# Reading a Charged Helical Face: An Antibody Fv Against Rubrerythrin

How does a binder hold a surface that is greasy in some places and bristling with charge in others? The target was rubrerythrin from Methanopyri (the chain used may be one domain of it), and the site lay on its helices. One side was rich in lysine and arginine, whose long, mobile, positive side chains are costly to bury without a partner. Elsewhere the site offered small hydrophobic patches bordered by glutamates. A binder therefore needed acids in some places, greasy or aromatic groups in others, and few mismatches. Structures and rankings alike are computer predictions of binding; nothing here was measured.

Target sequence: MDFEEYLEKWFKGETTEVGIYMAMAIVAREQGYPEVCDLLEQIAMDEARHAAAAALIAGKVENSLEGLIEKMEEMIEGEKNAYETRMDEADHHSDELDDEIITLLKATAYDEKHHRKMLKAALEKLKE

Starting antibody Fv: VH: EVQLQESGPSLVKPSQTLSLTCSVTGVSITIDDWNWIRKFPGNKFEYMGYIDFDGDTYYNPSLKSRISFTRDTSKNQFYLKLNSVTTEDTATYYCAIDDFAIWGAGTTVTVSS VL: DVVMTQSPVSLPVSLGDQASISCRSSQSPWIQLLFGPIHWFLQKPGQSPKLLIYKISNRASGVPDRFSGSGSGTDFTFKISRVEAEDLGVYFCFQYLYQKVTFGGGTKLEIK

Modelled complex:
């Protein structure tokens, strides 16, 4: 396995583990173990920092102001697509999924729209 | 120091169109989402919908055939139009910022012959 | 179709008393855990609604610490530790989750 192949595996592994540790934290809270929940959230954040390191080494974000701006503009479009796709999926599956799952799809989609608003505002500050 | 202020007629006849303005100071309307809400007699609030930072709109399905929102970014204002009003549209109308942290003072609209 | 059930409708108090207002949401406990979408505001006649508590328990800017919110699952509580004359008015809970905004019926806090 060459290093670039390993680097991609490392990045994907870390990003997967962030989601899993956060899901474990939710279960710990629901089971009445808030201290375990807190520890699992801390571990998830460590995995997120590891994923960021792998991403920077891989050049997924150029380490410069110009690279940051370019990536922010790319993510703004990505957040728009994520919102539209997830809202469409929620509507297409509305008859076959529980209302709770439809709500999760739409609520997380609305977060993507909110992220786009936040990114646009931040981008204006950077270009001043 | 963000402030919102509603304005428009206090009396509208049945079947006419209600038009309201929300004037925003302290922030550009292009950086946030903006809500319309109304309060009926008896302390019953109803969410009417939003116009977002891109100018895209959402309307409460109960009003969808009669309501529209627009904005004028040069005046920093956003607008509500409600067609074919009846006495059941008599309410105090409010605008609010995205997270409902800041509301206008409200404008009372009576629909009466 | 979220239903917000607020009680009591009227809450007579003496100044200095503790006040407690309940809000029940028909929203799934799991959604409440993930998004914490329950908020509280006060409205006095002729005035703007004033946000007091957001996401269950966080005080909005400038809100005195005598105001608090708590709860989990489907049951949420708003409390005033010592009622002052400026606290009189109608308190509302509401849920804000994407395009779904639902209001409680209000609780009028008034002097005995």
């Amino acid at each position: 396995m060459d290093f670039e192949e390993y680097l991609e595996k490392w990045f994907k592994g870390e990003t997967t583990e962030v989601g899993i540790y956060m899901a474990m934290a939710i279960v710990a809270r629901e089971q009445g173990y808030p201290e375990v929940c807190d520890l699992l959230e801390q571990i998830a954040m460590d995995e997120a920092r590891h994923a960021a390191a792998a991403a920077l080494i891989a050049g997924k974000v150029e380490n410069s102001l110009e690279g940051l701006i370019e990536k922010m503009e790319e993510m703004i479009e990505g957040e728009k697509n994520a919102y539209e796709t997830r809202m469409d999926e929620a509507d297409h599956h509305s008859d076959e999924l529980d209302d709770e799952i439809i709500t999760l799809l739409k609520a997380t989609a609305y977060d993507e729209k909110h992220h786009r608003k936040m990114l646009k505002a931040a981008l204006e500050k950077l270009k001043e | 120091e963000v402030q919102l202020q509603e304005s428009g007629p206090s009396l509208v006849k049945p079947s006419q169109t209600l038009s309201l303005t929300c004037s925003v100071t302290g922030v550009s309307i292009t950086i946030d989402d903006w809500n319309w809400i109304r309060k009926f007699p008896g302390n019953k609030f109803e969410y009417m919908g939003y116009i977002d930072f891109d100018g895209d709109t959402y309307y409460n399905p109960s009003l969808k055939s009669r309501i529209s929102f627009t904005r004028d970014t040069s005046k920093n204002q956003f607008y509500l139009k409600l067609n074919s009003v009846t006495t059941e549209d008599t309410a105090t109308y409010y605008c609010a910022i995205d997270d409902f942290a800041i509301w206008g003072a409200g404008t009372t609209v009576t629909v009466s012959s | 179709d979220v239903v917000m059930t607020q009680s009591p409708v009227s809450l007579p108090v003496s100044l200095g008393d503790q006040a407690s207002i309940s809000c029940r949401s028909s929203q799934s406990p799991w959604i409440q855990l993930l998004f914490g979408p329950i908020h509280w505001f006060l409205q006095k006649p002729g005035q703007s609604p004033k946000l007091l508590i957001y996401k269950i328990s966080n005080r909005a800017s400038g809100v005195p610490d005598r105001f608090s919110g708590s709860g989990s699952g489907t049951d949420f509580t708003f409390k005033i530790s010592r009622v002052e004359a400026e606290d009189l008015g109608v308190y509302f809970c509401f849920q804000y989750l994407y395009q779904k905004v639902t209001f409680g019926g209000g609780t009028k806090l008034e002097i005995k």

H: marks the binder's heavy chain and L: its light chain, each numbered sequentially from its first residue. Residues without a prefix belong to the target.

In the starting model, the heavy chain covered the basic side. H:Asp32, H:Asp33 and H:Asp98 formed salt bridges with Lys117, H:Asp52 with Lys113, and H:Asp54 with Arg116 and Lys120. H:Phe53 lay across the same basic cluster, and H:Tyr50 packed against Tyr110. The light chain covered the rest: L:Trp30, L:Ile31, L:Leu33, L:Leu34 and L:Phe35 in CDR-L1, with L:Leu97 and L:Tyr98 in CDR-L3.

Each candidate below was made from the incumbent, the best design up to that point.

## L:Ser28Tyr with L:Tyr98Gln

This candidate changed CDR-L1 and CDR-L3 together, and the pair of swaps is predicted to be neutral. L:Ser28 had hydrogen-bonded to Glu100; L:Tyr28 kept contact there and added a hydrogen bond to Asp99. L:Tyr98 had covered Thr103, Lys106, Ala107 and Tyr110, whereas L:Gln98 kept only Lys106. L:Trp30 also gained a hydrogen bond to Glu100. The new polar contacts may have offset the lost aromatic surface. The incumbent stayed.

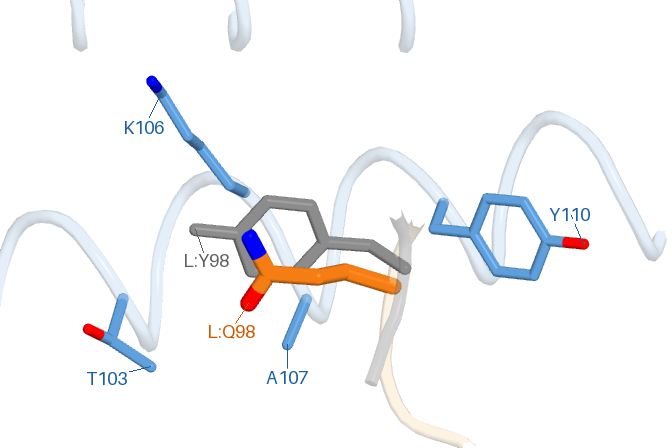
Close-up of L:Tyr98Gln near Thr103, Lys106, Ala107 and Tyr110, with the old side chain gray, the new one orange and the target blue. Each close-up shows one of several predicted models, with close polar atoms joined by dashes; the text goes by what most predictions agree on, which may be fewer bonds.

## L:Ser28Thr with L:Tyr98Gln

Here the CDR-L3 swap was the same, but position 28 received threonine. The candidate ranks far lower than the incumbent, which was kept. Since only residue 28 separates it from the previous candidate, threonine is predicted to be much worse than tyrosine there when L:Gln98 is present. The model did not settle on a reliable placement for either new side chain, so the contacts cannot say why.

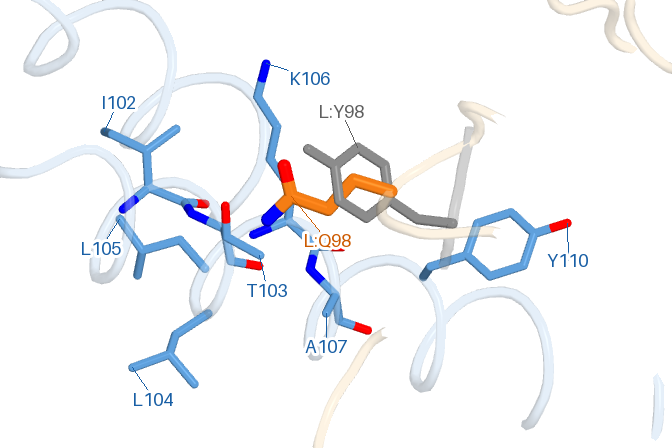
Close-up of L:Tyr98Gln, laid onto the earlier design's pose, near Thr103, Lys106, Ala107 and Tyr110.

## H:Asp52Asn with L:Ser28Gln

One swap fell in CDR-H2 and the other in CDR-L1. Together they are predicted to impair binding severely, and the incumbent remained. H:Asp52 had paired its negative charge with Lys113; asparagine is similar in size but neutral, so losing that attraction probably contributed. L:Ser28 had hydrogen-bonded to Glu100. The new contacts were not reliably modelled, and the two swaps cannot be separated.

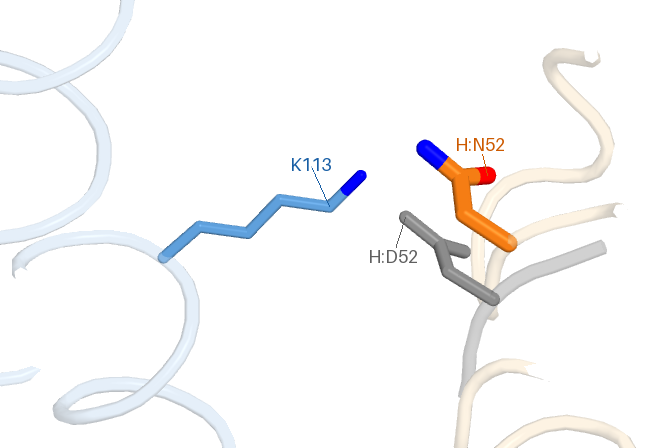
Close-up of H:Asp52Asn beside Lys113.

## L:Ile31Leu with L:Tyr98Ala

This candidate combined a like-for-like hydrophobic swap with a drastic trimming of an aromatic, and it ranks level with the incumbent, which was retained. L:Leu31 kept all of isoleucine's neighbors: Glu100, Thr103 and Leu104. L:Ala98 still touched Lys106 and Ala107 but no longer reached Thr103 or Tyr110, as expected of so small a side chain. In this pairing, the lost contact area carried no clear predicted cost.

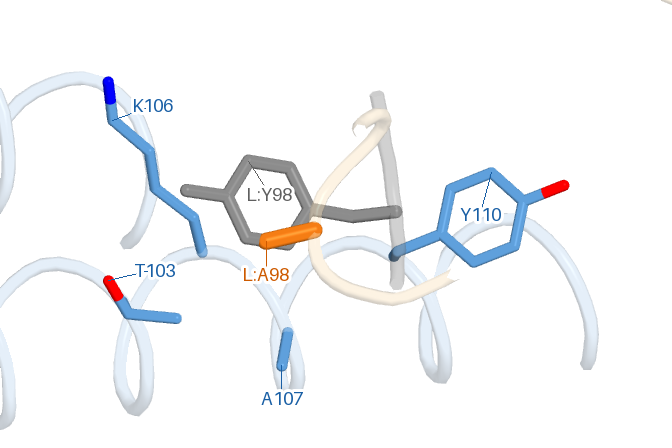
Close-up of L:Tyr98Ala near Thr103, Lys106, Ala107 and Tyr110.

## H:Asp32Tyr, L:Gln27Asn and L:Leu33Trp

With one swap in CDR-H1 and two in CDR-L1, this candidate is predicted to bind more weakly, so the incumbent stood. H:Asp32 had formed a salt bridge with Lys117, and tyrosine has no negative charge with which to replace it; that is a plausible part of the loss. L:Gln27 had made only slight contact with Thr103, while L:Leu33 had packed on Arg29 and Glu30. None of the replacements could be placed reliably, so blame cannot be divided.

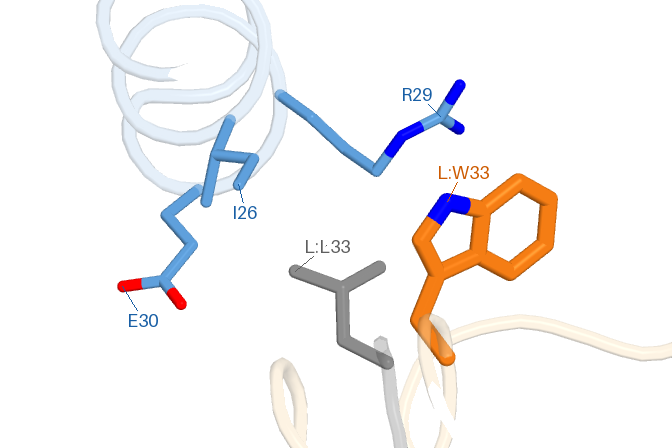
Close-up of L:Leu33Trp near Ile26, Arg29 and Glu30.

## L:Trp30Ser, L:Leu33Trp and L:Lys100Tyr

This candidate removed one tryptophan from CDR-L1 and introduced another three residues along, with a further swap in CDR-L3. The combination is predicted to be neutral, and the incumbent was kept. L:Trp30 had packed on Glu100 and Leu104; L:Ser30 instead hydrogen-bonded to Glu30. L:Trp33 covered Ile26, Arg29 and Cys37, where leucine had covered Arg29 and Glu30. L:Ser28 lost its packing on Glu100, and residue 100 of the light chain had no steady contact before or after. Gains and losses may simply have balanced.

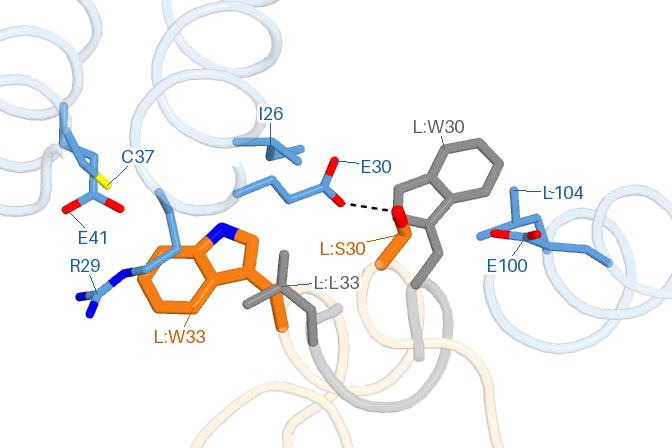
Close-up of L:Leu33Trp and L:Trp30Ser near Ile26, Arg29, Glu30, Cys37 and Glu100.

## H:Asp32Tyr, L:Gln27Thr and L:Tyr98Glu

H:Asp32Tyr returned with two different light-chain partners, and the candidate ranks lower than the incumbent, which held its place. The salt bridge from H:Asp32 to Lys117 was again at stake, and a neutral tyrosine again could not supply the missing charge. L:Tyr98 had packed on Thr103, Lys106, Ala107 and Tyr110, and L:Gln27 had only grazed Thr103. The new side chains lacked dependable positions, leaving the separate effects unknown.

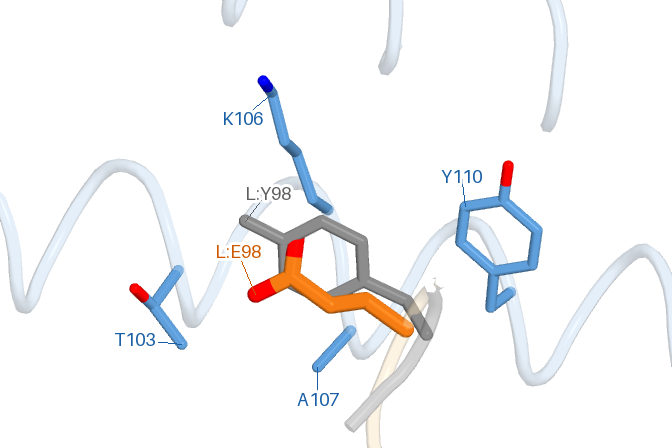
Close-up of L:Tyr98Glu near Thr103, Lys106, Ala107 and Tyr110.

## H:Ile31Val, L:Gln99Asp and L:Lys100Pro

These three swaps sat at the margins of the interface, yet the candidate is predicted to be deleterious, and the incumbent survived. H:Ile31 had only brushed Lys117 and Glu124, L:Gln99 had done the same with Tyr83 and Met87, and L:Lys100 had no steady contact at all. The old contacts offer little explanation, and the new ones were not modelled with confidence.

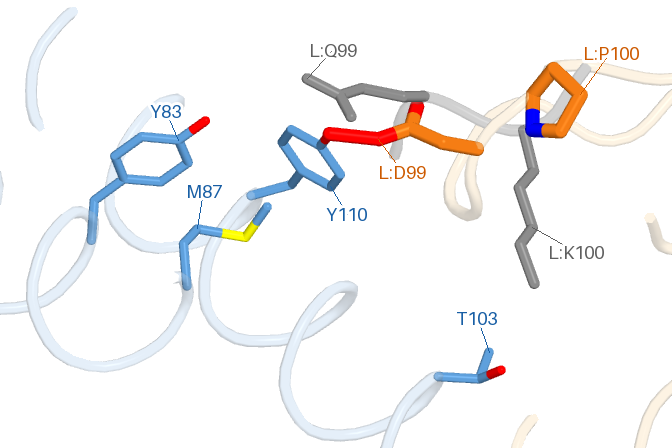
Close-up of L:Gln99Asp and L:Lys100Pro near Tyr83, Met87, Thr103 and Tyr110.

## L:Trp30Arg with L:Leu33Gln

Both swaps replaced a hydrophobic CDR-L1 residue with a polar one. The candidate is predicted to bind more tightly and became the new incumbent. L:Trp30 had packed on Glu100 and Leu104; L:Arg30 packed on Ile26 and formed a salt bridge with Glu30. L:Gln33 stayed against Arg29 and exchanged Glu30 for Ile26. L:Ser28 lost its packing on Glu100. Opposite charges meeting at Glu30 may account for some of the gain, though the two swaps were never tested apart.

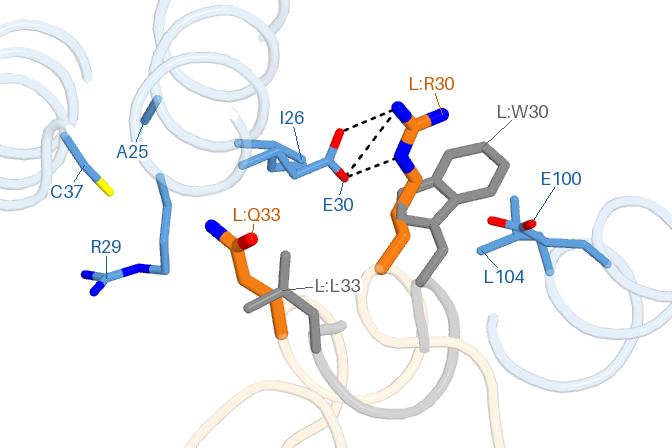
Close-up of L:Leu33Gln and L:Trp30Arg near Ile26, Arg29, Glu30, Glu100 and Leu104.

## H:Asp32Tyr, H:Phe53Ile and L:Leu97Ser

Made from the updated incumbent, this candidate changed both chains and ranks far lower, so it was set aside. H:Asp32 had paired with Lys117, H:Phe53 had packed on Lys113, Arg116 and Lys117, and L:Leu97 had packed on Ala107. The swaps removed a charge, an aromatic ring and a greasy contact at once, which is a reasonable source of the large drop. Without trustworthy new contacts, their shares cannot be assigned.

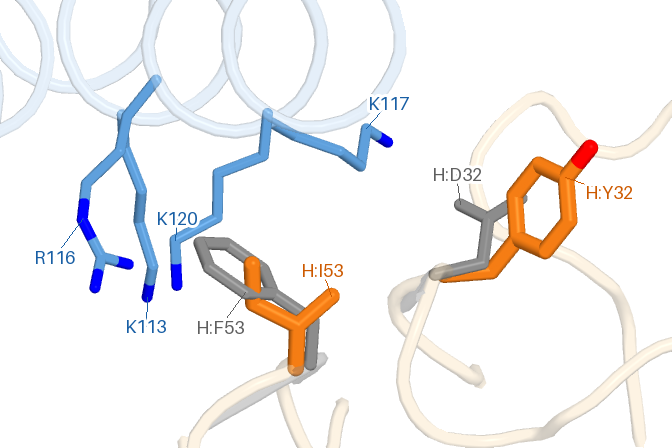
Close-up of H:Phe53Ile and H:Asp32Tyr near Lys113, Arg116, Lys117 and Lys120.

## H:Asp98Asn with L:Ser28Gly

This candidate neutralized an acid in CDR-H3 and stripped a side chain from CDR-L1. It is predicted to be neutral, and the incumbent was unchanged. H:Asp98 had formed a salt bridge with Lys117; H:Asn98 made only slight contact with Lys117 and His114. L:Ser28 had by then only skimmed Glu100, and glycine made no steady contact. H:Asp32 and H:Asp33 also faced Lys117, which may have cushioned the lost charge.

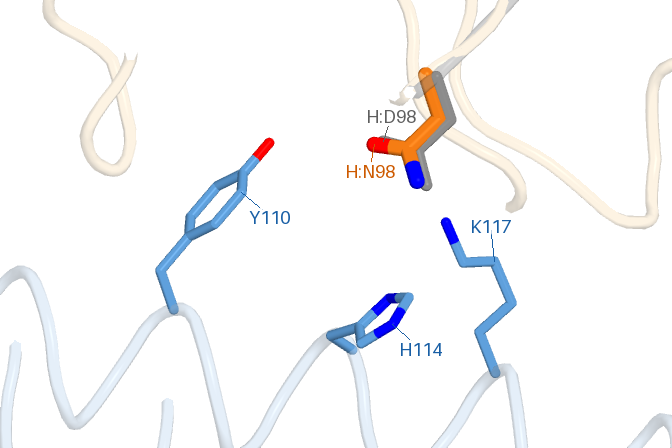
Close-up of H:Asp98Asn near Tyr110, His114 and Lys117.

## H:Asp98Tyr, L:Arg30Ser and L:Phe35Tyr

This time CDR-H3 received tyrosine, alongside two CDR-L1 swaps. The candidate is predicted to bind more weakly, and the incumbent stayed. H:Tyr98 lost the link to Lys117 and found no steady contact. L:Ser30 gave up the salt bridge with Glu30, keeping only a light touch there and at Glu100. L:Phe35 had packed on Ala107 and Thr108; L:Tyr35 packed on Ala107 and Asp111, with hydrogen bonds to Asp111 and the backbone of Thr108. Further hydrogen bonds appeared from H:Asp33 to His114 and from L:Gln33 to the backbone of Ile26. The loss of two salt bridges may have outweighed these gains.

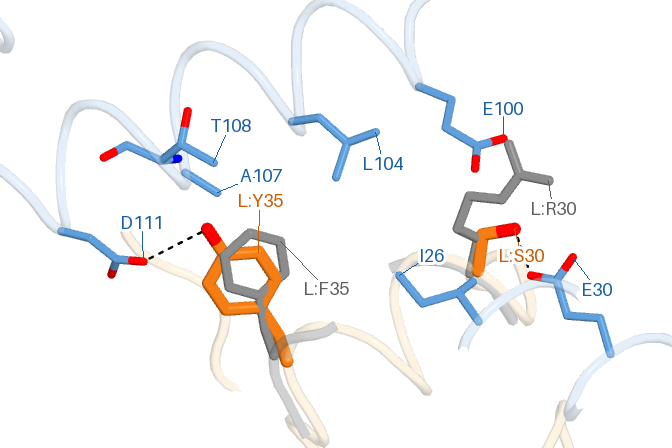
Close-up of L:Phe35Tyr and L:Arg30Ser near Ile26, Glu30, Ala107, Thr108 and Asp111.

## H:Asp54Glu, L:Gln32Leu and L:Pro37Asn

One CDR-H2 acid was exchanged for a longer one, together with two CDR-L1 swaps. The candidate is predicted to improve binding and took over as the incumbent. H:Asp54 had paired with Arg116; H:Glu54 paired with both Arg116 and Lys120, perhaps helped by its extra length. Neither light-chain position had steady target contact before or after. Around Tyr110, H:Tyr50 gained a hydrogen bond and L:Gln99 gained both a hydrogen bond and packing, while H:Asp33 lost a hydrogen bond. H:Tyr50 also lost its hydrogen bond to Lys113, and H:Phe53 its packing on Arg116. The contacts point toward H:Glu54, but no candidate isolated it.

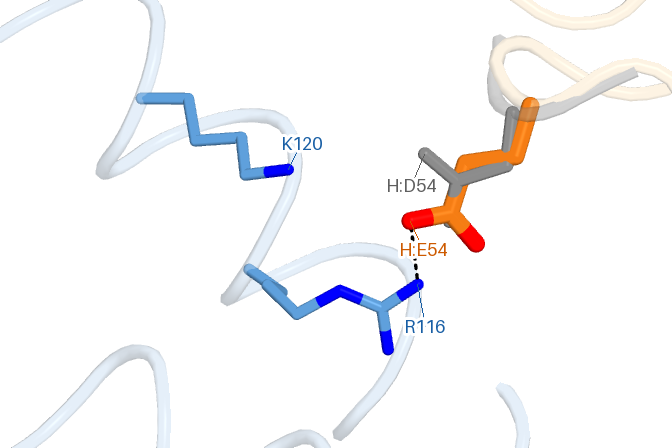
Close-up of H:Asp54Glu near Arg116 and Lys120.

## H:Asp33His with H:Phe53Lys

Both swaps fell on the heavy chain, facing the basic cluster, and the candidate is predicted to bind far more weakly; the incumbent was kept. H:Asp33 had formed a salt bridge with Lys117, whereas H:His33 contacted Lys113. H:Phe53 had packed on Lys113 and Lys117, whereas H:Lys53 sat close to Arg116, where like charges should repel. H:Asp52 lost its contacts with Lys113, and H:Tyr50 its packing on Tyr110. New packing by L:Phe35 on Leu104 and Thr108 did not compensate.

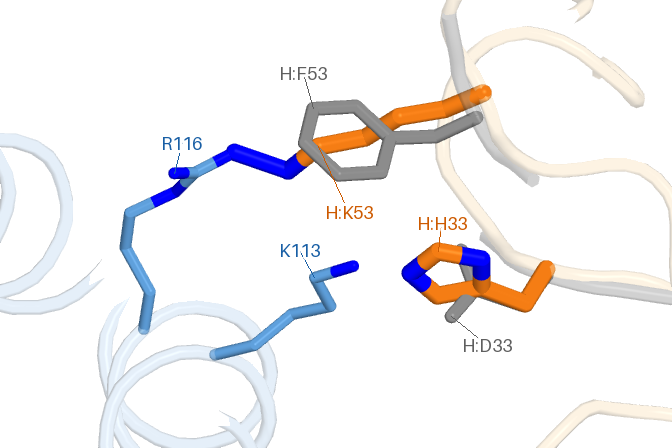
Close-up of H:Phe53Lys and H:Asp33His near Lys113 and Arg116, with the old binder laid onto the new pose.

## H:Phe53Val with L:Tyr98Leu

An aromatic was replaced by a smaller aliphatic residue on each chain. The candidate ranks far lower than the incumbent, which stayed in place. H:Phe53 had packed on Lys113 and Lys117; H:Val53 made no steady contact, plausibly because it is smaller. L:Leu98 kept all four of tyrosine's neighbors. Elsewhere, H:Tyr50 lost its packing on Tyr110, H:Asp52 its packing on Lys113, and H:Glu54 its salt bridge with Arg116. The contact losses clustered on the heavy chain, but the pair was not separated.

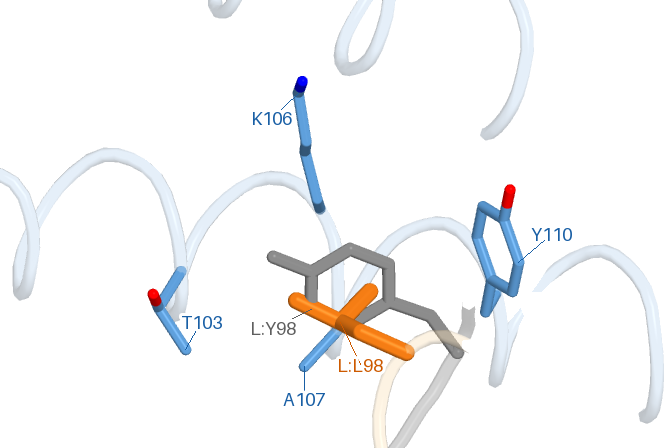
Close-up of L:Tyr98Leu near Thr103, Lys106, Ala107 and Tyr110.

## The design that remained

The best design overall was the candidate that introduced H:Asp54Glu, L:Gln32Leu and L:Pro37Asn on top of L:Trp30Arg and L:Leu33Gln. It is predicted to bind much more tightly than the starting Fv, with moderate confidence in its modelled interface.

Final design: VH: EVQLQESGPSLVKPSQTLSLTCSVTGVSITIDDWNWIRKFPGNKFEYMGYIDFEGDTYYNPSLKSRISFTRDTSKNQFYLKLNSVTTEDTATYYCAIDDFAIWGAGTTVTVSS VL: DVVMTQSPVSLPVSLGDQASISCRSSQSPRILQLFGNIHWFLQKPGQSPKLLIYKISNRASGVPDRFSGSGSGTDFTFKISRVEAEDLGVYFCFQYLYQKVTFGGGTKLEIK

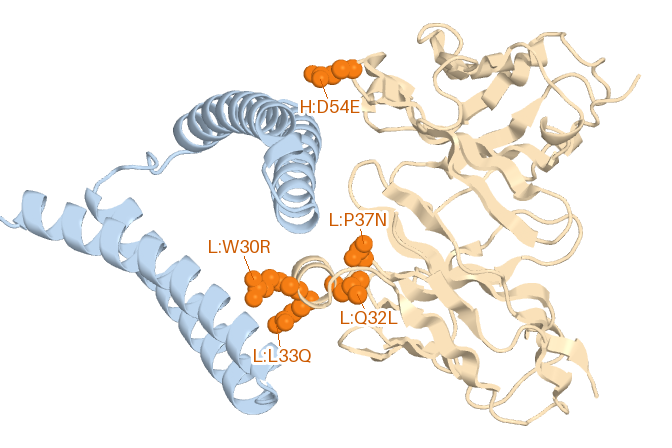
The whole final complex, with the target pale blue, the binder pale orange and the side chains that differ from the start shown as orange spheres.

## What this target wants from a binder

The predictions favored a heavy chain that brings negative charge to the basic cluster. Acids at H:32 and H:33 faced Lys117, an acid at H:52 faced Lys113, and glutamate at H:54 reached Arg116 and Lys120. Every candidate that lost the acid at H:32, H:33 or H:52 ranked lower, though always with other swaps present. H:98 looked more tolerant: asparagine appeared in a neutral pair, tyrosine in a weaker trio.

At H:53, the predictions favored keeping the broad, aromatic phenylalanine over lysine, isoleucine or valine. All three came in candidates that ranked far lower, again never alone. Adding positive charge here is best avoided.

On the light chain, arginine at L:30 suited Glu30, and glutamine at L:33 suited the edge formed by Ile26 and Arg29, but their benefit was seen only jointly. Hydrophobic residues at L:31, L:34, L:35 and L:97 covered the greasier ground around Ile26, Leu104 and Ala107. L:Tyr98 made broad contact, yet glutamine and alanine each appeared in a neutral candidate, so its importance remains open. At L:28, threonine is best avoided alongside L:Gln98, for reasons the contacts do not reveal.